# Editing a nanobody against a Streptomyces cytoplasmic protein

The starting design is a 117-residue nanobody (VHH), and its target is a cytoplasmic protein from Streptomyces, or possibly one domain of it. Nothing here has been tested at the bench: every structure and every change in binding is a model's prediction.

Target sequence: MNPDDVAAYALDLPEVSEEEPWGPHRPVYKTRGKIFATLAAANTSQPDRLSVKCASALALHLYEQYPAVRPGYGYQGPRWHWITIHLDGTVPDDELAEMISHSWQCVVDGLPGRTAHHRP

Starting nanobody: QVQLQESGGGLVQPGGSLRLSCAASGSISSINAVGWYRQAPGKQREPVAISIGGDDTEYAEPVKGRFTISRDNAQNKVYLQMNSLKPEDTAVYYCWLQDMDEDEQSWGQGTQVTVSS

Backbone model:
């Protein structure tokens, strides 16, 4: 998935909006007023990259499985991490899609509402 | 709630320099995005320089190469070094923080920067 495919997938999830509070080329994707995904365009030092929220146990597994997956934004807490995925083609598309959906679900589960207390 | 307080604004001639400072009442070493916005008369507030996660930085195109954002996480301070100032940089400059866990934003009161001969 390239950045446009990622944006399209995120926007197709329920109650998602796109904003650019950090300037152009750094869109932020929100659901229910909370950020669940961000994109950053490639520059001279870094490739195109996706950052998402991820449950701590899964994040630790993904770091070992994929060199393209790394800790993001300096937050790795006991319940969840920010993770950053380099969009270099090494993570399969279906797994990228699952990472985006997982982050959306992490936000939904953390909010008061009907889906926050649904089946684990 | 994080409170933000700017200082360092003022009047300067074209080609001059200013350093803006922002003191935060809480930690900026976590997942906070921090930075500076500006608002010129009759225009909307716009991002100028944003520091995300401490090692990721975005600048507005008109200020690239002239402005440098930095942060001192130990003292909970954010700085904007503004060099080669132009009349077009005249604006109220606002310190800004976004808590990316809670998606809560905080704004300073603003500091006036005027670039005039």

Residues are numbered sequentially along each chain, not by an antibody scheme.

The nanobody gathers Ala33, Ile50, Ile52, Trp96 and Met100 around Trp22, a loop residue of the target. Met100 also reaches the target's Tyr73 and Trp82, while the binder's framework Tyr37 hydrogen-bonds to the backbone of target Pro21. Charged pairs accompany this aromatic patch. In CDR2, Asp56 forms salt bridges with the target's Arg26 and Arg49, and in CDR3, Glu102 and Asp103 pair with its Lys34 and Lys30, respectively.

Each design is compared with the baseline, meaning the best design so far.

## D101E

Lengthening this CDR3 acid with D101E is predicted to be deleterious. Asp101 rests against the target's Trp80, whereas Glu101 lies against its Tyr75, and the binder's Gln98 loses a hydrogen bond to target Trp22. Since the charge is unchanged, the cost may come from how the longer side chain settles in the loop. The starting design remains the baseline.

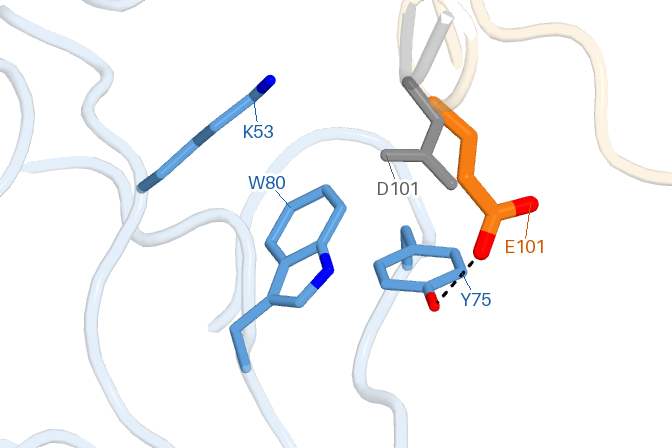
D101E, with the old side chain in gray, the new one in orange, and target residues Lys53, Tyr75 and Trp80 in blue. Only one of the repeated predictions is pictured each time, with dashes for its possible hydrogen bonds; a bond that most other predictions lack is treated as absent in the text.

## D103F

With D103F, also in CDR3, the modelled interaction gets much weaker. Asp103 pairs with the target's Lys30 and lies along Gly33, Lys34 and Ile35. The variant cannot be placed reliably on the target, so its contacts are unknown, but a bulky ring with no polar group plausibly suits this lysine-rich edge poorly. The edit is dropped.

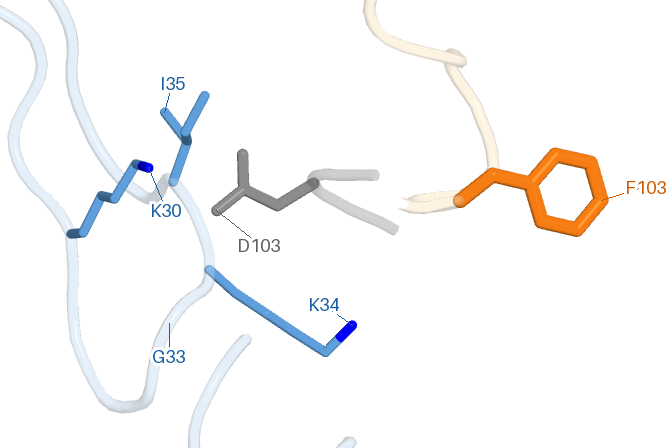
D103F, with the variant laid onto the earlier design's pose, beside target Lys30, Gly33, Lys34 and Ile35.

## I52F/E58D/M100W

Combining two CDR2 edits with one in CDR3, I52F/E58D/M100W brings a predicted gain. Phe52 meets the same target residues as Ile52 does: Trp22, Arg26 and Tyr73. Asp58 stays against Arg26 and adds a salt bridge to it. Trp100 keeps the methionine's contacts with target Trp22, Tyr73 and Trp82 and extends to Tyr75, although the binder's Asp101 leaves target Trp80.

Broad rings are well suited to an aromatic surface, and a carboxylate complements arginine, but this design cannot show which edit matters most. All three enter the baseline.

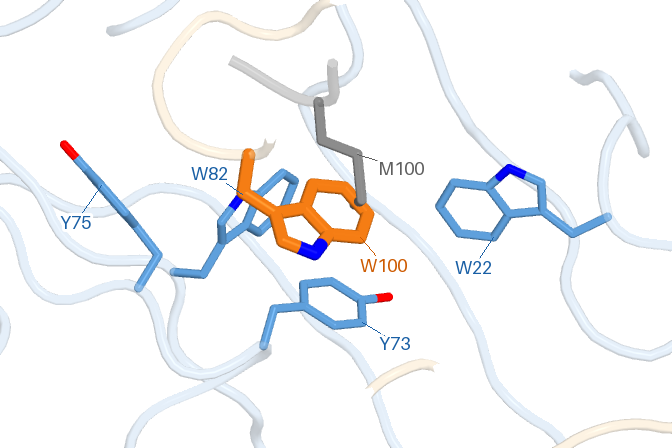
M100W among target residues Trp22, Tyr73, Tyr75 and Trp82.

## D103E

The conservative edit D103E gives a predicted loss. In the updated baseline, Asp103 forms its salt bridge with the target's Lys53. Glu103 pairs with Lys30 instead and touches Gly33. Keeping a negative charge and a lysine partner is apparently not enough to make these side chains interchangeable, and Asp103 stays.

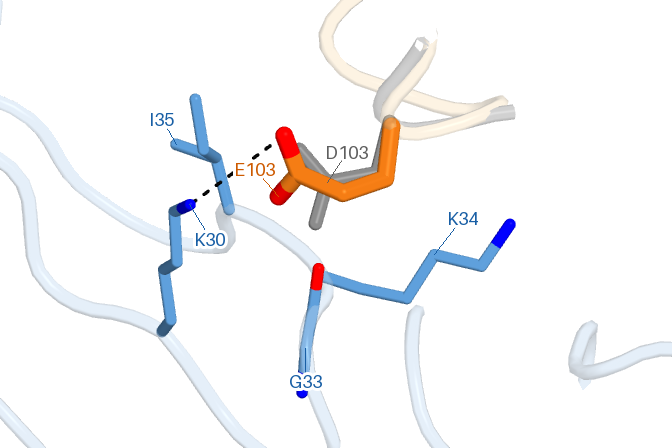
D103E, with the old binder laid onto the new pose, near target Lys30, Gly33, Lys34 and Ile35.

## D56E

The same lengthening in CDR2, D56E, is predicted to be beneficial. Glu56 preserves the aspartate's salt bridges with target Arg26 and Arg49, gains a hydrogen bond to Gln46 and leans against Tyr73. The extra methylene probably lets it reach new partners without leaving the arginines. Whether a longer acid helps thus depends on its surroundings. Glu56 is carried forward.

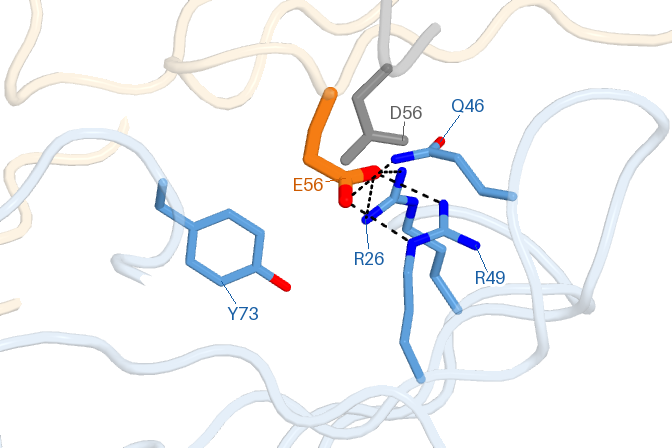
D56E with the target's Arg26, Gln46, Arg49 and Tyr73.

## D103S

Shrinking the side chain with D103S is predicted to be highly damaging. Asp103 now lies against target Lys34 and pairs with Lys53. Ser103 keeps the Lys34 contact but trades the salt bridge for a hydrogen bond to the backbone of Ile35.

The effects spread along CDR3. Trp100 picks up the target's Ile35 and Thr38, Asp101 takes over Lys53, and both lose their hold on target Tyr75, including a hydrogen bond from Asp101. This rearrangement may cost more than the new contacts repay. The baseline is unchanged.

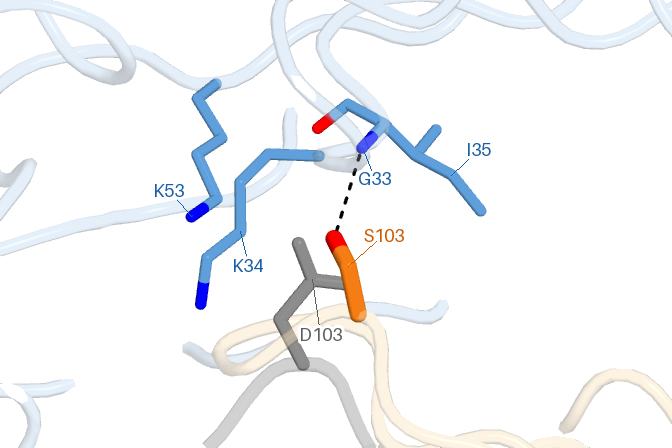
D103S next to target Gly33, Lys34, Ile35 and Lys53.

## F52L

Replacing the CDR2 ring through F52L is predicted to be neutral. Leu52 sits against the target's Trp22, Arg26 and Tyr73, just as Phe52 does, which suggests that a suitably shaped hydrophobic side chain can serve here without being aromatic. With no clear advantage to the edit, the baseline keeps Phe52.

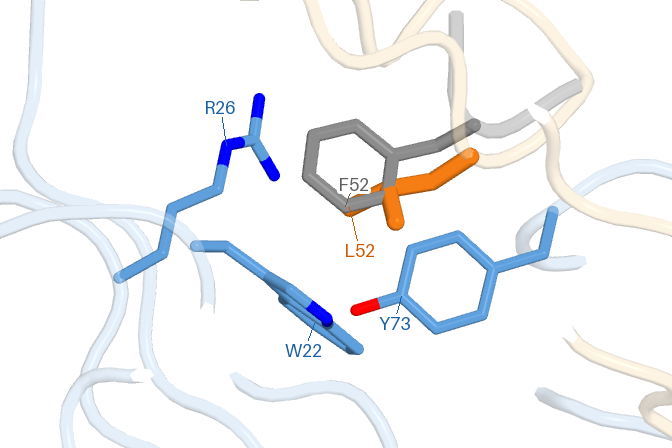
F52L with target residues Trp22, Arg26 and Tyr73.

## G53S

Adding a small side chain to CDR2 with G53S produces a large predicted loss. Gly53 only grazes the target's Tyr73 and Gly74. Ser53 hydrogen-bonds to the Gly74 backbone, but over in CDR3, Asp101 no longer rests on target Tyr75 and Asp103 loses its salt bridge to Lys53. Glycine may allow a close approach or a backbone shape on which other contacts depend, so a new hydrogen bond has to be judged against the whole interface. Gly53 is retained.

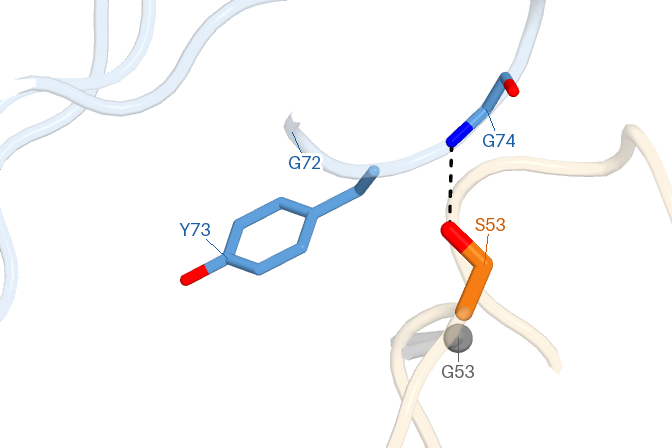
G53S beside the target's Gly72, Tyr73 and Gly74.

## D103N

D103N swaps the acid for its amide, and the modelled interaction becomes far weaker. Asn103 gives up the salt bridge to target Lys53, lies against Lys34 and Ile35, and hydrogen-bonds to the Ile35 backbone. Elsewhere, Glu56 loses its hydrogen bond to target Gln46, and Trp100 parts from Tyr75. As with serine, a short side chain may reach that backbone only by pulling the binder away from other partners. The edit is discarded.

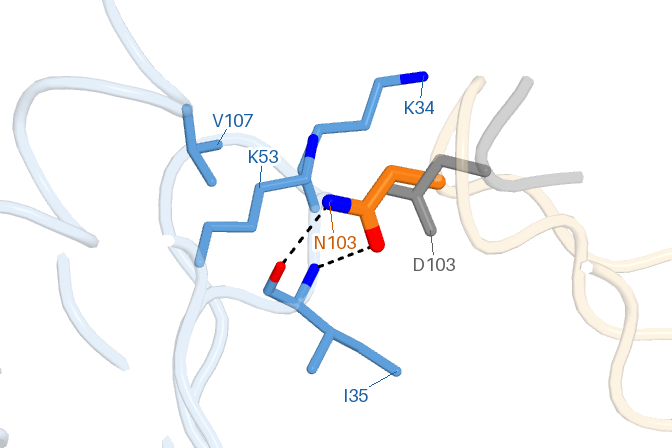
D103N with target Lys34, Ile35, Lys53 and Val107.

## G54I

At the next CDR2 glycine, G54I is predicted to be deleterious. Gly54 makes only glancing contact with the target's Tyr73 and Gly74, and Ile54 finds no consistent partner. The branched side chain probably restricts the loop while burying little in return. The baseline keeps its glycine.

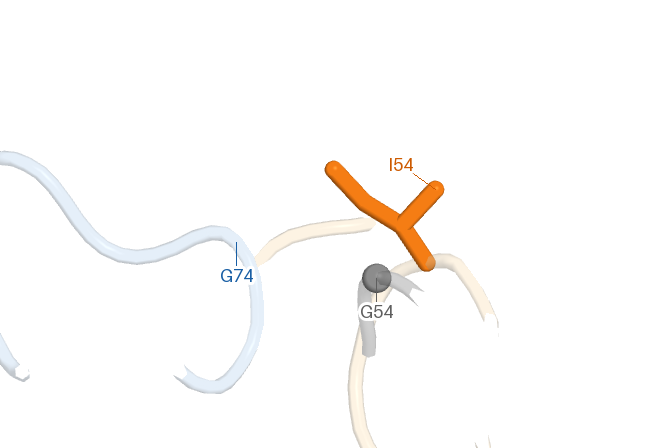
G54I near the target's Gly74.

## W100R

A steep predicted loss follows from W100R in CDR3. Trp100 nestles among target Trp22, Tyr73, Tyr75 and Trp82, while the arginine variant has no dependable modelled position. A flexible, charged side chain is likely a poor substitute for a broad indole in this aromatic cluster. Trp100 stays.

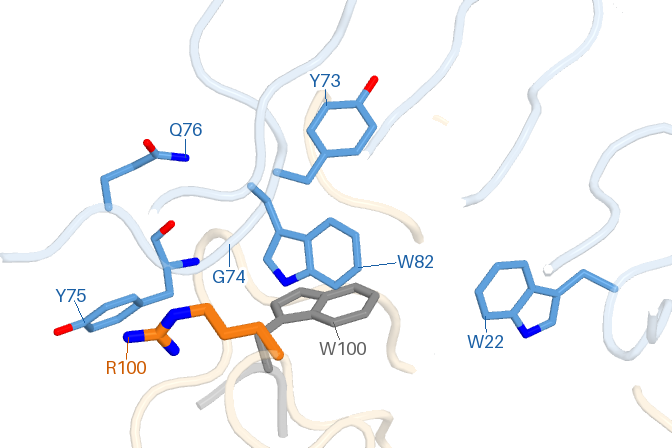
W100R with target residues including Trp22, Tyr73, Tyr75 and Trp82.

## F52I

Restoring the original residue with F52I is predicted to be severely damaging. Phe52 contacts the target's Trp22, Arg26 and Tyr73, but with Ile52 the complex is too uncertain to read. Leucine, an isomer of isoleucine, is tolerated, so branching next to the backbone may be the difficulty. Isoleucine does make these contacts in the starting design, which suggests that the size of the penalty depends on the other edits. The reversion supports keeping Phe52 in this baseline.

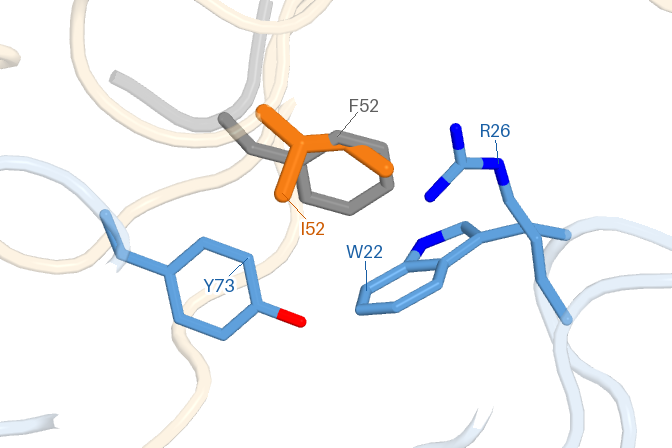
F52I alongside target Trp22, Arg26 and Tyr73.

## E56R

Reversing the charge with E56R makes the modelled interaction much weaker. Glu56 pairs with target Arg26 and Arg49 and also engages Gln46 and Tyr73. Arg56 loses all of this and brings a positive charge close to those same arginines. Repulsion in place of attraction is the likely cause, and the edit is rejected.

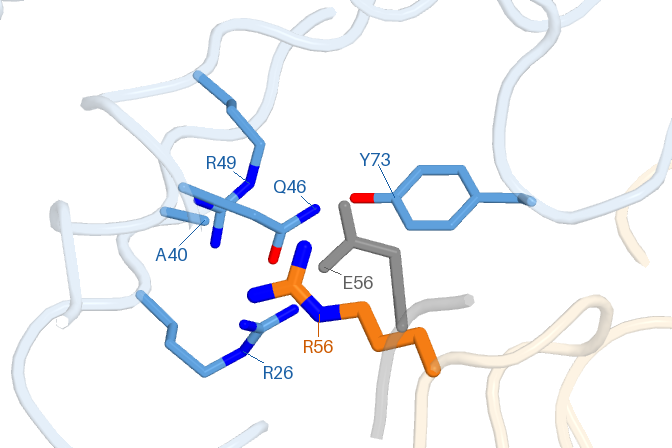
E56R among the target's Arg26, Ala40, Gln46, Arg49 and Tyr73.

## I50W/G54N/D101Y

Together, the edits I50W/G54N/D101Y are predicted to be strongly deleterious. In the baseline, Ile50 rests on target Trp22, Gly54 skims Tyr73 and Gly74, and Asp101 both touches and hydrogen-bonds to Tyr75. The variant yields no trustworthy arrangement for comparison. Every edit adds bulk, so crowding is possible, but none can be blamed individually and none is kept.

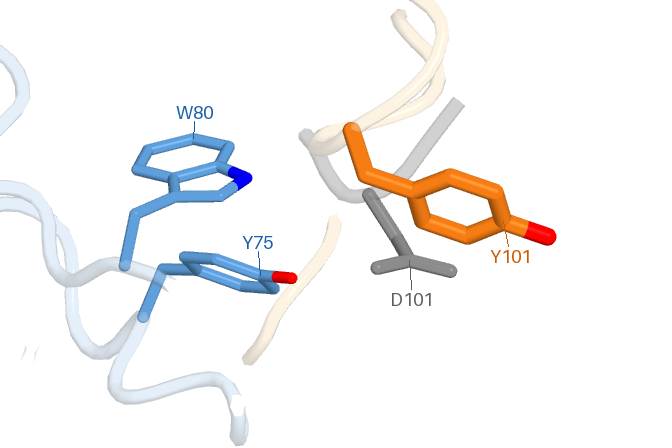
D101Y, with the variant laid onto the earlier design's pose, beside target Tyr75 and Trp80.

## F52T

F52T introduces a small polar residue and leads to a large predicted loss. The model cannot settle how this variant sits, so the fate of Phe52's contacts with target Trp22, Arg26 and Tyr73 is unclear. Threonine branches next to the backbone like isoleucine and offers less hydrophobic surface, and either feature could count against it. Phe52 remains.

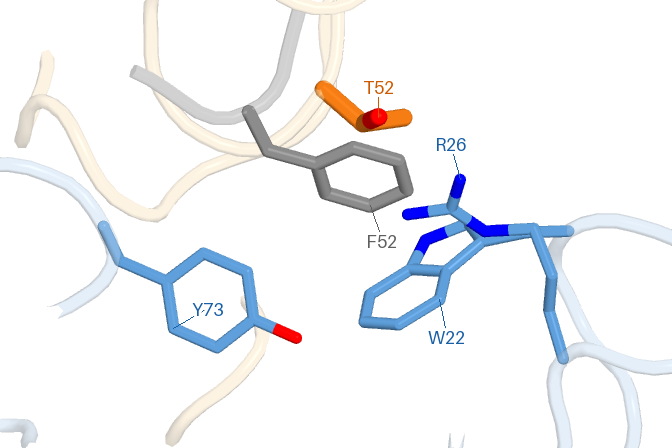
F52T with the target's Trp22, Arg26 and Tyr73.

## G53L

With G53L, the modelled interaction weakens sharply. Where Gly53 just brushes target Tyr73 and Gly74, Leu53 presses on Gly74 and the nanobody shifts. Glu56 gains a hydrogen bond to target Tyr73 and Asp58 engages His25, but Trp100 and Asp101 both lose Tyr75. Since polar and hydrophobic replacements alike disturb CDR3, position 53 seems to have little room for a side chain. The baseline stands.

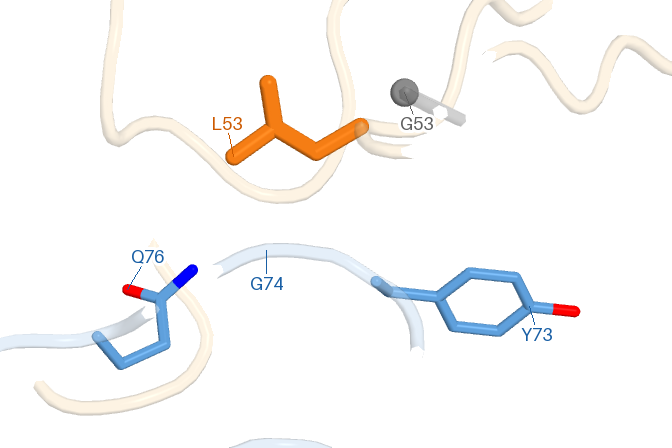
G53L next to target Tyr73, Gly74 and Gln76.

## D103Q

Placing a longer amide in CDR3 with D103Q is predicted to be advantageous. Gln103 gives up the aspartate's salt bridge to target Lys53, keeps contact with Lys34, and both touches Ile35 and hydrogen-bonds to its backbone. Trp100 gains a backbone hydrogen bond to target Trp82, while Asp58 loses its packing against Arg26 but retains the salt bridge.

Asparagine makes the same local contacts with a very different outcome. Glutamine's extra methylene may let it reach Ile35 while Trp100 stays on Tyr75, a contact that both the serine and asparagine designs lose. Gln103 joins the baseline.

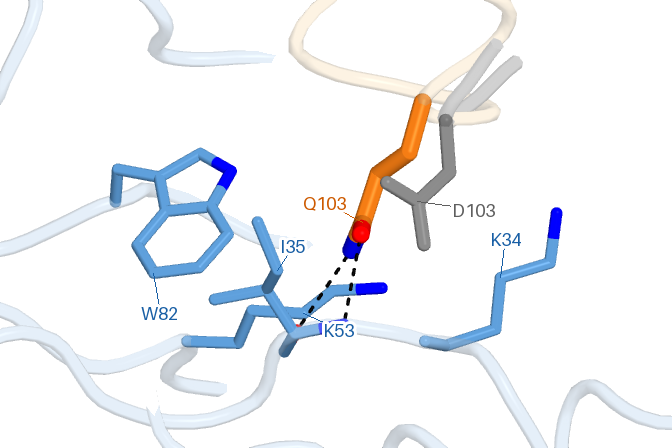
D103Q with target residues Lys34, Ile35, Lys53 and Trp82.

## The resulting nanobody

The best design overall carries I52F/D56E/E58D/M100W/D103Q. It shows a large predicted gain over the start, and its interface is modelled with confidence.

Final sequence: QVQLQESGGGLVQPGGSLRLSCAASGSISSINAVGWYRQAPGKQREPVAISFGGDETDYAEPVKGRFTISRDNAQNKVYLQMNSLKPEDTAVYYCWLQDWDEQEQSWGQGTQVTVSS

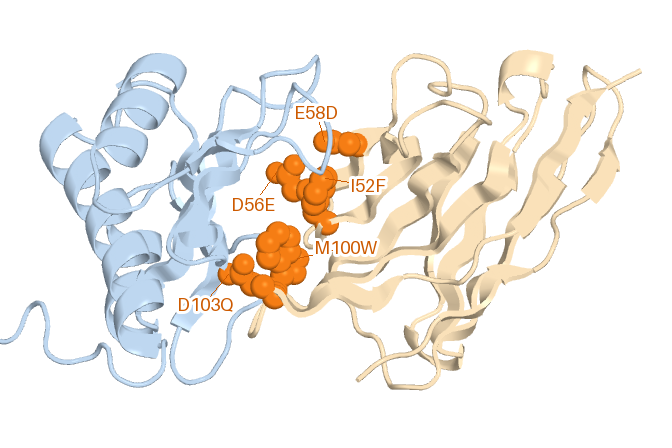
The whole final complex, with the target in pale blue, the binder in pale orange and the side chains that differ from the start as orange spheres.

## What this target wants from a binder

The predictions favor hydrophobic cover for the target's Trp22, Tyr73, Tyr75 and Trp82. Tryptophan at binder position 100 spans this cluster, while Pro47, Ile50 and Trp96 help enclose Trp22. Position 52 does best with phenylalanine or leucine, and poorly with the beta-branched isoleucine or threonine.

Facing the target's Arg26 and Arg49, the favored residues are acidic: glutamate at 56, accompanied by an aspartate at 58 whose separate contribution is untested. In CDR3, aspartate is preferred to glutamate at 101. At 103, reach and hydrogen-bond geometry appear to matter more than charge, with glutamine ahead of aspartate, and glutamate, asparagine, serine and phenylalanine all behind it.

The predictions argue against arginine at 56 or 100 and against replacing the glycines at 53 and 54. They also warn against new contacts that come at the expense of CDR3's hold on the target's Tyr75.